The target was a glycosyltransferase from Duncaniella, possibly a single domain of it: MQPLFSIITVTYNAEDVLPATLKSIKEQTCHLYELIIIDGKSSDATVKIVQDANINNTEIVSEKDRGIYDAMNKGIQKAEGKWIC

The starting binder was an antibody Fv: VH: QVQLPESGPRLVKPSETLSLTCSVSGEYIGFAGFYWTWIRQHPGKGLEWIGNINRRGSTNYSPSLKTRLTISIDTSKNQFYLRLNSATAADTAVYYCARARSRIRIGSYSALSFDVWGQGTTVTVSS VL: DIVMTQSPLSLPVTPGEPASISCRSSQSLVYSHGYTYLDWYLQKPGQSPQLLIYLASNRASGVPDRFSGSGSGTYFTLKISRVEAEDVGVYYCMQDLQGTATFGQGTKVEIK

The predicted pose of the binder on its target:
Amino acid sequence: MQPLFSIITVTYNAEDVLPATLKSIKEQTCHLYELIIIDGKSSDATVKIVQDANINNTEIVSEKDRGIYDAMNKGIQKAEGKWIC
Amino acid sequence: QVQLPESGPRLVKPSETLSLTCSVSGEYIGFAGFYWTWIRQHPGKGLEWIGNINRRGSTNYSPSLKTRLTISIDTSKNQFYLRLNSATAADTAVYYCARARSRIRIGSYSALSFDVWGQGTTVTVSS
Amino acid sequence: DIVMTQSPLSLPVTPGEPASISCRSSQSLVYSHGYTYLDWYLQKPGQSPQLLIYLASNRASGVPDRFSGSGSGTYFTLKISRVEAEDVGVYYCMQDLQGTATFGQGTKVEIK
Repeated sequence: MQPLFSIITVTYNAEDVLPATLKSIKEQTCHLYELIIIDGKSSDATVKIVQDANINNTEIVSEKDRGIYDAMNKGIQKAEGKWIC
Repeated sequence: QVQLPESGPRLVKPSETLSLTCSVSGEYIGFAGFYWTWIRQHPGKGLEWIGNINRRGSTNYSPSLKTRLTISIDTSKNQFYLRLNSATAADTAVYYCARARSRIRIGSYSALSFDVWGQGTTVTVSS
Repeated sequence: DIVMTQSPLSLPVTPGEPASISCRSSQSLVYSHGYTYLDWYLQKPGQSPQLLIYLASNRASGVPDRFSGSGSGTYFTLKISRVEAEDVGVYYCMQDLQGTATFGQGTKVEIK
């Protein structure tokens, strides 16, 4: 079954705010989503926080971004949900 | 609960094609972050990785098997498949399917961990 | 191919004692950003393998904290701080640095 939502989250050194975002995603009552993390080569705990959250259906791509639009385009290219958010 | 039952013929004649199906249950095979993997274990020996496939059909194959190997995926059936041509007695093994979770992708390569395994199915290649 | 070599191949243990298994790769497993593409797996008798450690040092969900992984580059160690009877089986290291994976030969851990 195709995911209903592809949730794209762009991160860069986001260790302070990311836990609240992941908590909100985990609390969704709909499980027909995939999570796509586009990380701009964070040097803090950002990537580890995502890994430790153990959200199934998650892909983490980490590489230097050329800006927010470049990161969003990478996420959109990977998304296969009916809706992108 | 995700389960990965393997199925297919348990006896294969030499020179014929070894064909197996992994039927994924409890999860959609086409979600992001997964590679669907075949691994085998010869009698009394260790684990040997065969290859994998992602939801878009991109494959990676063991160099030693690549010339005989085809892995395919059908997301509408929630299944992925192994075909190994020109079977020999050396292909006798327990065959596992496994879900590989991408821990991180950097450039072209993901660090993958096999976090769910099937029970394994024994395939014997014999006259 | 990257060759993975485990030592020892057989490890008799006494419950309550520590145990250590090493794994050596034929080339560095460190990739960009410093991530090490090395896992440890346990196959208990009669069972399918199960993941213990990923990215050299991270315990998989549900794995007891008596298991720890360490190392970087080409030399890696799995330690069990206090062996329990349920820890018997064959331990494998695995690398997947370049899109293909290879396992070590396995280390059989058994009670003396």

The site spanned the target's N-terminus, the strand around E34, the stretch from K41 to S62, and Q77 to E80. Binder residues carry the prefix H: (heavy) or L: (light), target residues carry none, and numbering is sequential along each chain. All structures and binding outcomes were computed rather than measured.

## Candidate 1

The H:F34->S + H:R101->W + H:R105->F + L:H33->D variant was predicted to leave the antibody far less able to bind. The original residues had contacted N57, N56, the I60–S62 strand and K41. The candidate could not be placed reliably on the target, so no substitution could be singled out, and the starting design remained the parent sequence.

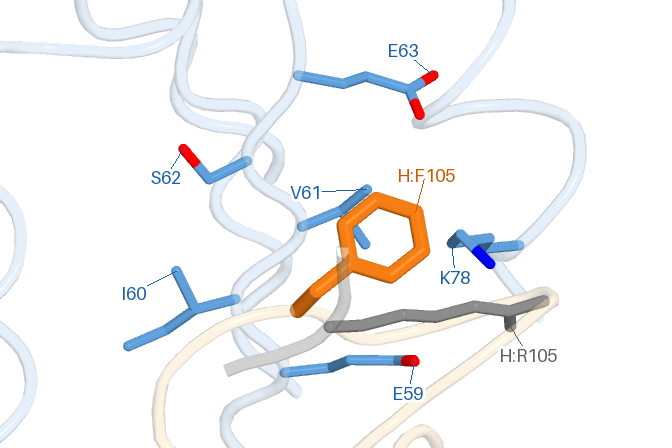
H:R105->F is overlaid on the earlier pose beside E59–E63 and K78, with the old side chain gray, the new orange and target residues blue. Here and below, any dashes link polar atoms that lie close in one sampled model; the description keeps to bonds found in a majority of the models.

## Candidate 2

With H:G30->S, predicted binding improved. Glycine had only grazed E34, whereas serine hydrogen-bonded to the M1 backbone. Neighbouring H:F31 gained contact with Q2, L32 and Y33, while H:Y28 lost Q2 and P3. A small polar anchor may have seated the loop better, and it was carried forward.

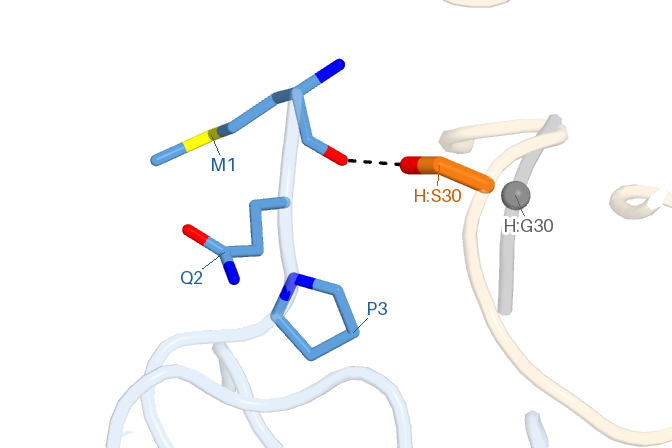
H:G30->S is shown with M1, Q2 and P3.

## Candidate 3

For H:F34->Y, the computed result was a gain in binding over the parent sequence. The ring still lay against N57, and tyrosine added a hydrogen bond to that residue's backbone. Its hydroxyl apparently suited this polar loop, and it was retained.

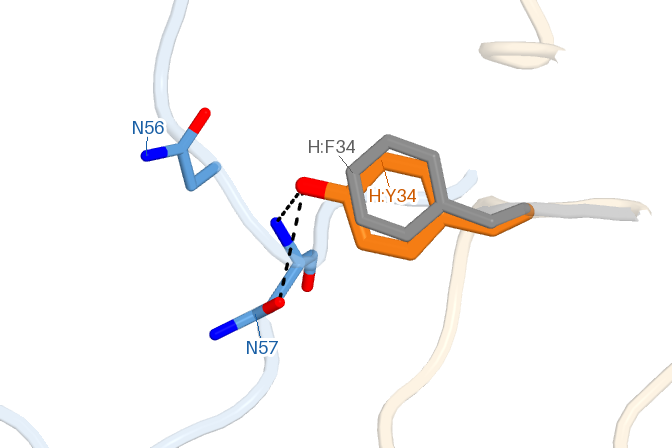
H:F34->Y is shown with N56 and N57.

## Candidate 4

What H:R56->T did to modelled binding was weaken it greatly. Arginine had hydrogen-bonded to the Q77 and K78 backbones, rested against K78 and formed a salt bridge with E80. Threonine scarcely reached E80, probably being too short, as well as uncharged, to serve at this helix end.

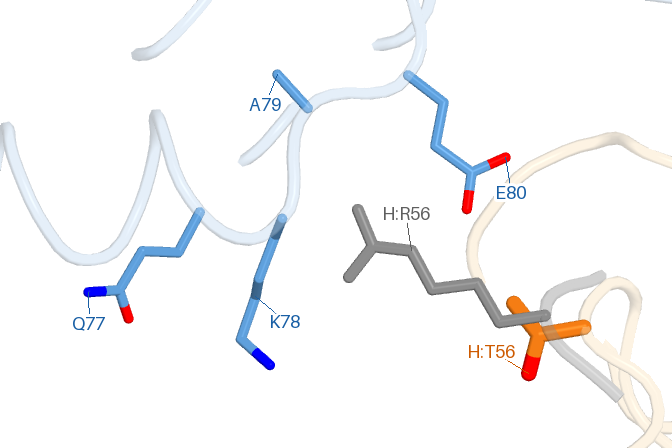
H:R56->T is shown with Q77–E80.

## Candidate 5

Given H:R105->T + L:Y31->H + L:Y35->W + L:S61->G, the candidate was expected to surpass the parent sequence in binding. Threonine kept the backbone pairing with I60 and S62, added a hydrogen bond to E59 and removed a positive charge near K78. The larger L:W35 lay against V47 and Q51, which tyrosine had only brushed, and the H:G107 backbone gained a bond to E63. Neither L:H31 nor L:G61 made steady contact. Threonine and tryptophan seemed the likeliest contributors, but neither was isolated, and all four substitutions were kept.

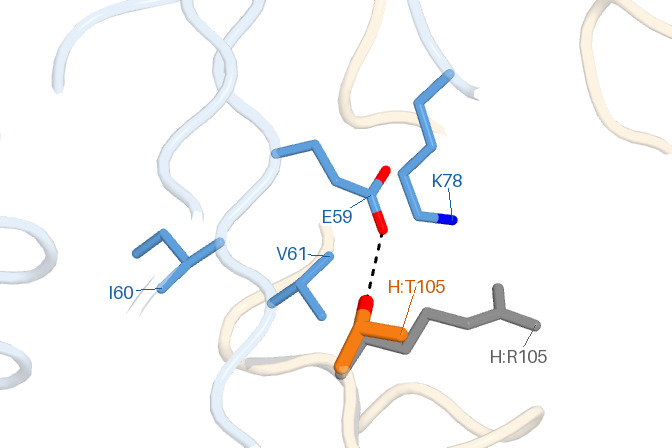
H:R105->T is shown with E59–V61 and K78.

## Candidate 6

Under H:Y109->I + L:Y37->F, interaction with the target was predicted to be favoured. Neither position made steady target contact before or after. L:H33 newly met E63, hinting at an indirect effect, but the contacts did not otherwise explain the gain. Both substitutions entered the parent sequence.

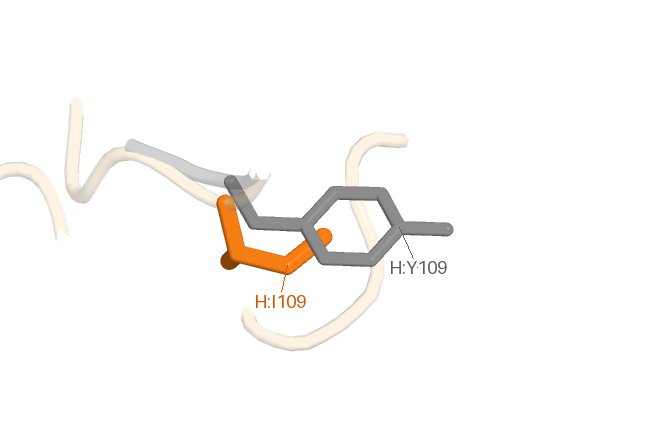
H:Y109->I is shown, with no target residue near enough to draw.

## Candidate 7

The L:Y54->T + L:L55->T variant was predicted to leave the antibody less able to bind. Glancing contacts with Q51 and D52 disappeared, as did the L:H33 contact with E63 and a hydrogen bond that H:Y34 by then made to N56. The larger side chains may have supported the binding orientation.

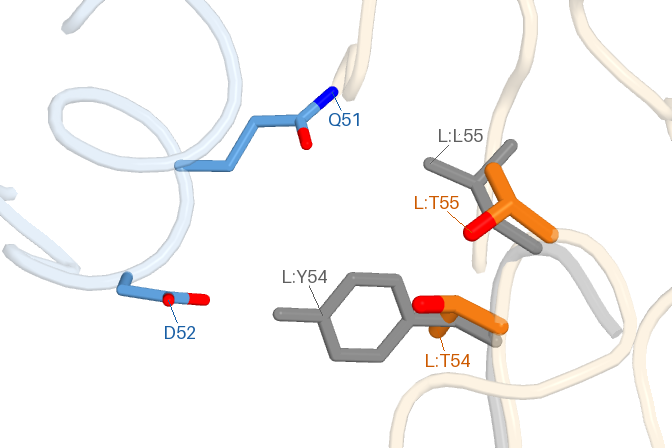
L:Y54->T + L:L55->T is shown with Q51 and D52.

## Candidate 8

With H:R101->F + H:S102->P, computed binding worsened sharply. Arginine had hydrogen-bonded to N56 and the I55 backbone, while serine had skimmed T58 and E59. No dependable complex emerged. Phenylalanine cannot donate those bonds and proline restricts the backbone, so either could have been responsible.

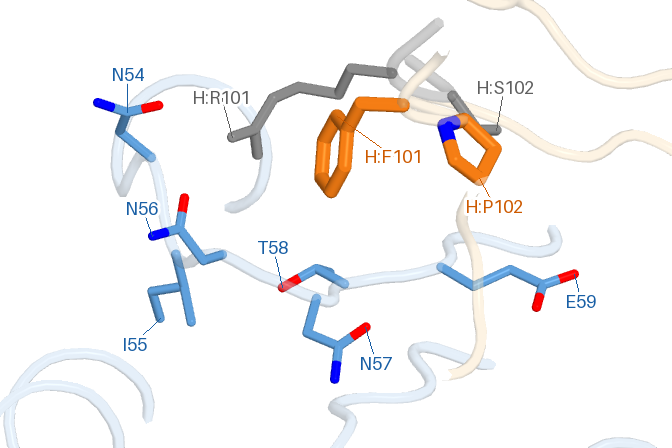
H:R101->F + H:S102->P is shown with N54–E59.

## Candidate 9

For H:G33->A + H:R56->Y, the predicted result was a large loss of binding. Tyrosine hydrogen-bonded to E80 but lacked arginine's charge and its bonds to the Q77 and K78 backbones. Alanine grazed N57 instead of T58 and E59, while H:A32 lost E34 and H:F31 lost Y33. A new salt bridge from H:R55 to E80 evidently did not compensate.

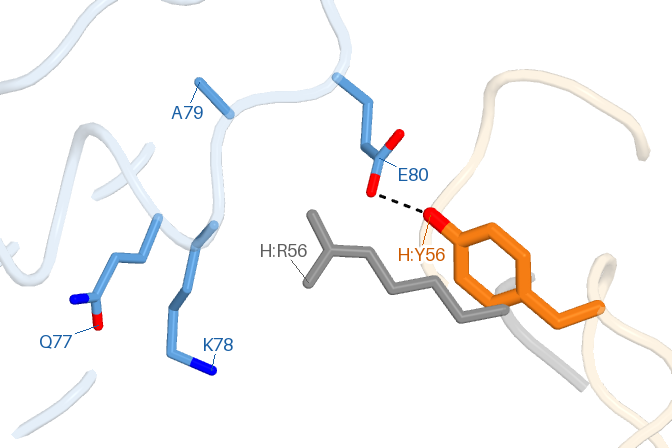
H:R56->Y is shown with Q77–E80.

## Candidate 10

The effect of H:S102->A + H:T105->N on modelled binding was to weaken it greatly. Asparagine preserved the strand pairing and added a bond to the I60 backbone, but lost E59. Alanine lost serine's faint contacts, and H:F31 shifted from P3, L32 and Y33 towards N56. Losing either hydroxyl may have altered how the antibody sat.

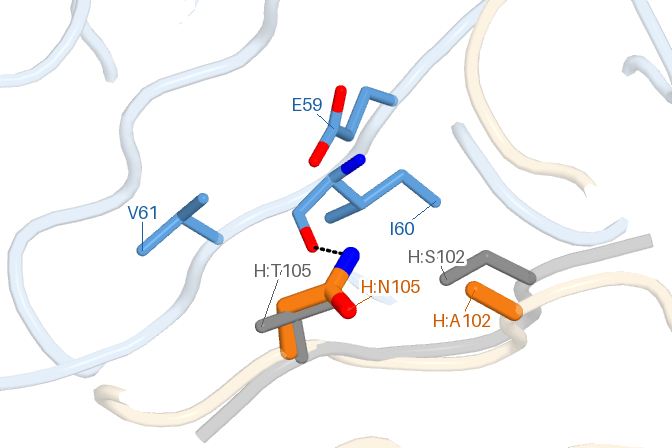
H:S102->A + H:T105->N is shown with E59–V61.

## Candidate 11

Given H:F31->G, the candidate was expected to fall short of the parent sequence in binding. The ring had nestled among P3, L32, Y33 and N57, whereas glycine only brushed E34 and N57. The H:A32 backbone also traded its bond with E34 for one with T58. The loss of largely nonpolar packing was the probable cause.

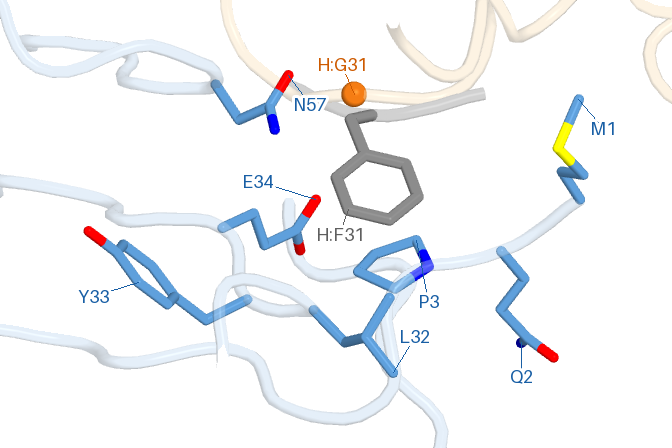
H:F31->G is shown with P3, L32, Y33 and N57.

## Candidate 12

Under H:S30->Y + H:A32->P + H:Y34->F + H:I106->N, interaction was predicted to be strongly disfavoured. The first three positions had hydrogen-bonded to M1, E34 and the N56–N57 loop, while isoleucine had grazed S62 and E63. Proline lacks a backbone amide hydrogen and phenylalanine a hydroxyl, but without a trustworthy structure the cause remained uncertain.

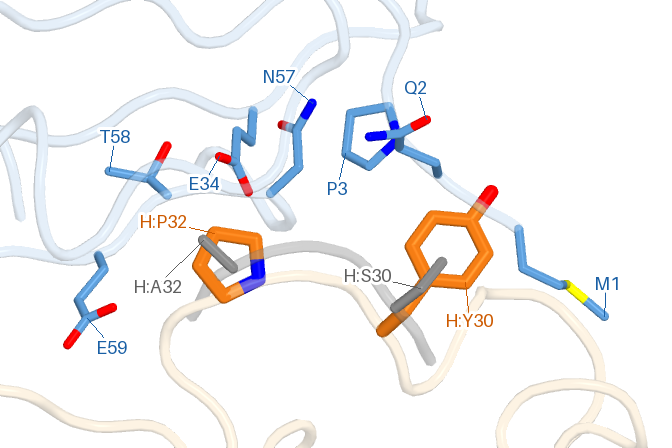
H:S30->Y + H:A32->P is shown with M1–P3, E34 and N57–E59.

## Candidate 13

The H:Y34->F + H:S102->G variant was predicted to leave the antibody far less able to bind. Phenylalanine leaned on N56 without tyrosine's hydrogen bonds, glycine made no steady contact, and H:F31 again left P3, L32 and Y33. This agreed with the hydroxyl's benefit in candidate 3, although the same shift had accompanied replacement of H:S102 in candidate 10.

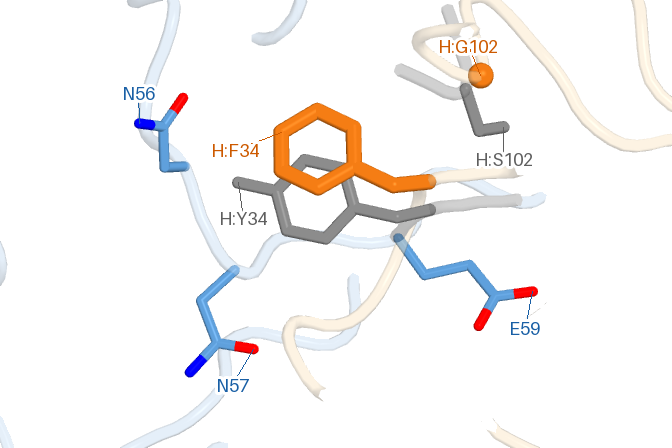
H:Y34->F + H:S102->G is shown with N56, N57 and E59.

## Candidate 14

With L:H33->D, computed binding worsened greatly. Histidine had rested against K41 and E63, whereas aspartate scarcely met K41, and L:W35 lost Q51. Lost ring packing and repulsion from E63 plausibly outweighed any attraction to the lysine.

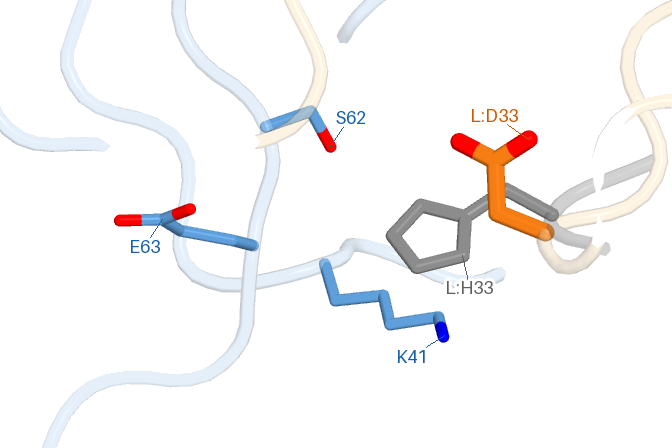
L:H33->D is shown with K41, S62 and E63.

## Candidate 15

For H:R103->Y + H:I106->H, the predicted result was a loss of binding relative to the parent sequence. Tyrosine kept the backbone bond to Q51 and added packing there, and the new histidine met E63 more closely than isoleucine had. However, L:W35 lost Q51, L:H33 lost E63 and H:T105 lost E59, suggesting that the new rings displaced more useful contacts.

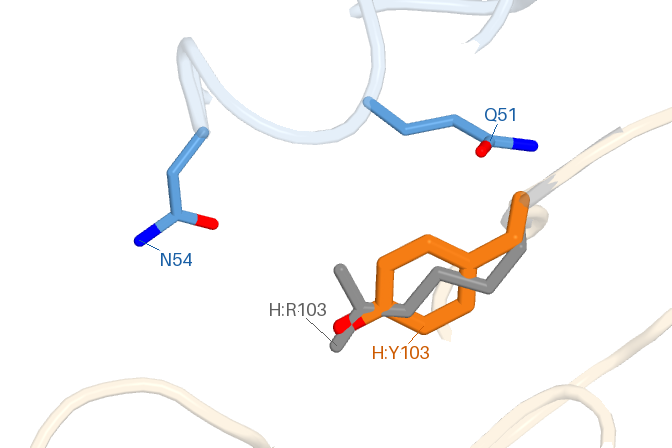
H:R103->Y is shown with Q51 and N54.

## Candidate 16

What H:T105->L + L:W35->E did to modelled binding was weaken it. Leucine retained the strand pairing and V61 contact but could not hydrogen-bond to E59, and glutamate gave up tryptophan's hold on V47 and Q51. Either loss could have mattered.

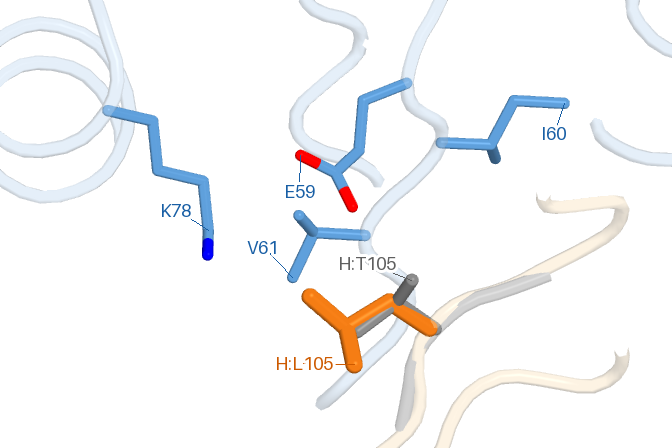
H:T105->L is shown with E59–V61 and K78.

## The resulting design

Candidate 6 was the best overall and was predicted to bind far better than the start. It carried H:G30->S + H:F34->Y + H:R105->T + H:Y109->I + L:Y31->H + L:Y35->W + L:Y37->F + L:S61->G, and its interface was modelled with confidence.

Its sequence was: VH: QVQLPESGPRLVKPSETLSLTCSVSGEYISFAGYYWTWIRQHPGKGLEWIGNINRRGSTNYSPSLKTRLTISIDTSKNQFYLRLNSATAADTAVYYCARARSRITIGSISALSFDVWGQGTTVTVSS VL: DIVMTQSPLSLPVTPGEPASISCRSSQSLVHSHGWTFLDWYLQKPGQSPQLLIYLASNRAGGVPDRFSGSGSGTYFTLKISRVEAEDVGVYYCMQDLQGTATFGQGTKVEIK

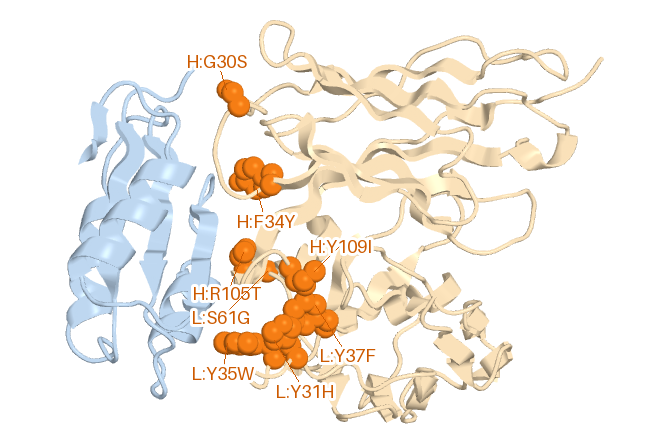
The final complex is shown with the target pale blue, the binder pale orange and side chains differing from the start as orange spheres.

The predictions favoured a binder that paired its backbone with I60 and S62 and surrounded that pairing with specific side chains. Single substitutions supported a small hydrogen-bonding serine at H:30 for M1, an aromatic ring at H:31 for the P3, L32 and Y33 patch, tyrosine at H:34 for the asparagine loop, a long cationic arginine at H:56 for Q77–E80, and histidine at L:33 beside K41 and E63. Combined substitutions pointed, less certainly, to arginine at H:101, serine at H:102, threonine at H:105 for E59, and tryptophan at L:35 for V47 and Q51. The predictions disfavoured acid at L:33, replacing H:R56, removing the H:F31 ring, shrinking L:Y54 and L:L55 together, and adding rings where the light chain already engaged Q51 and E63.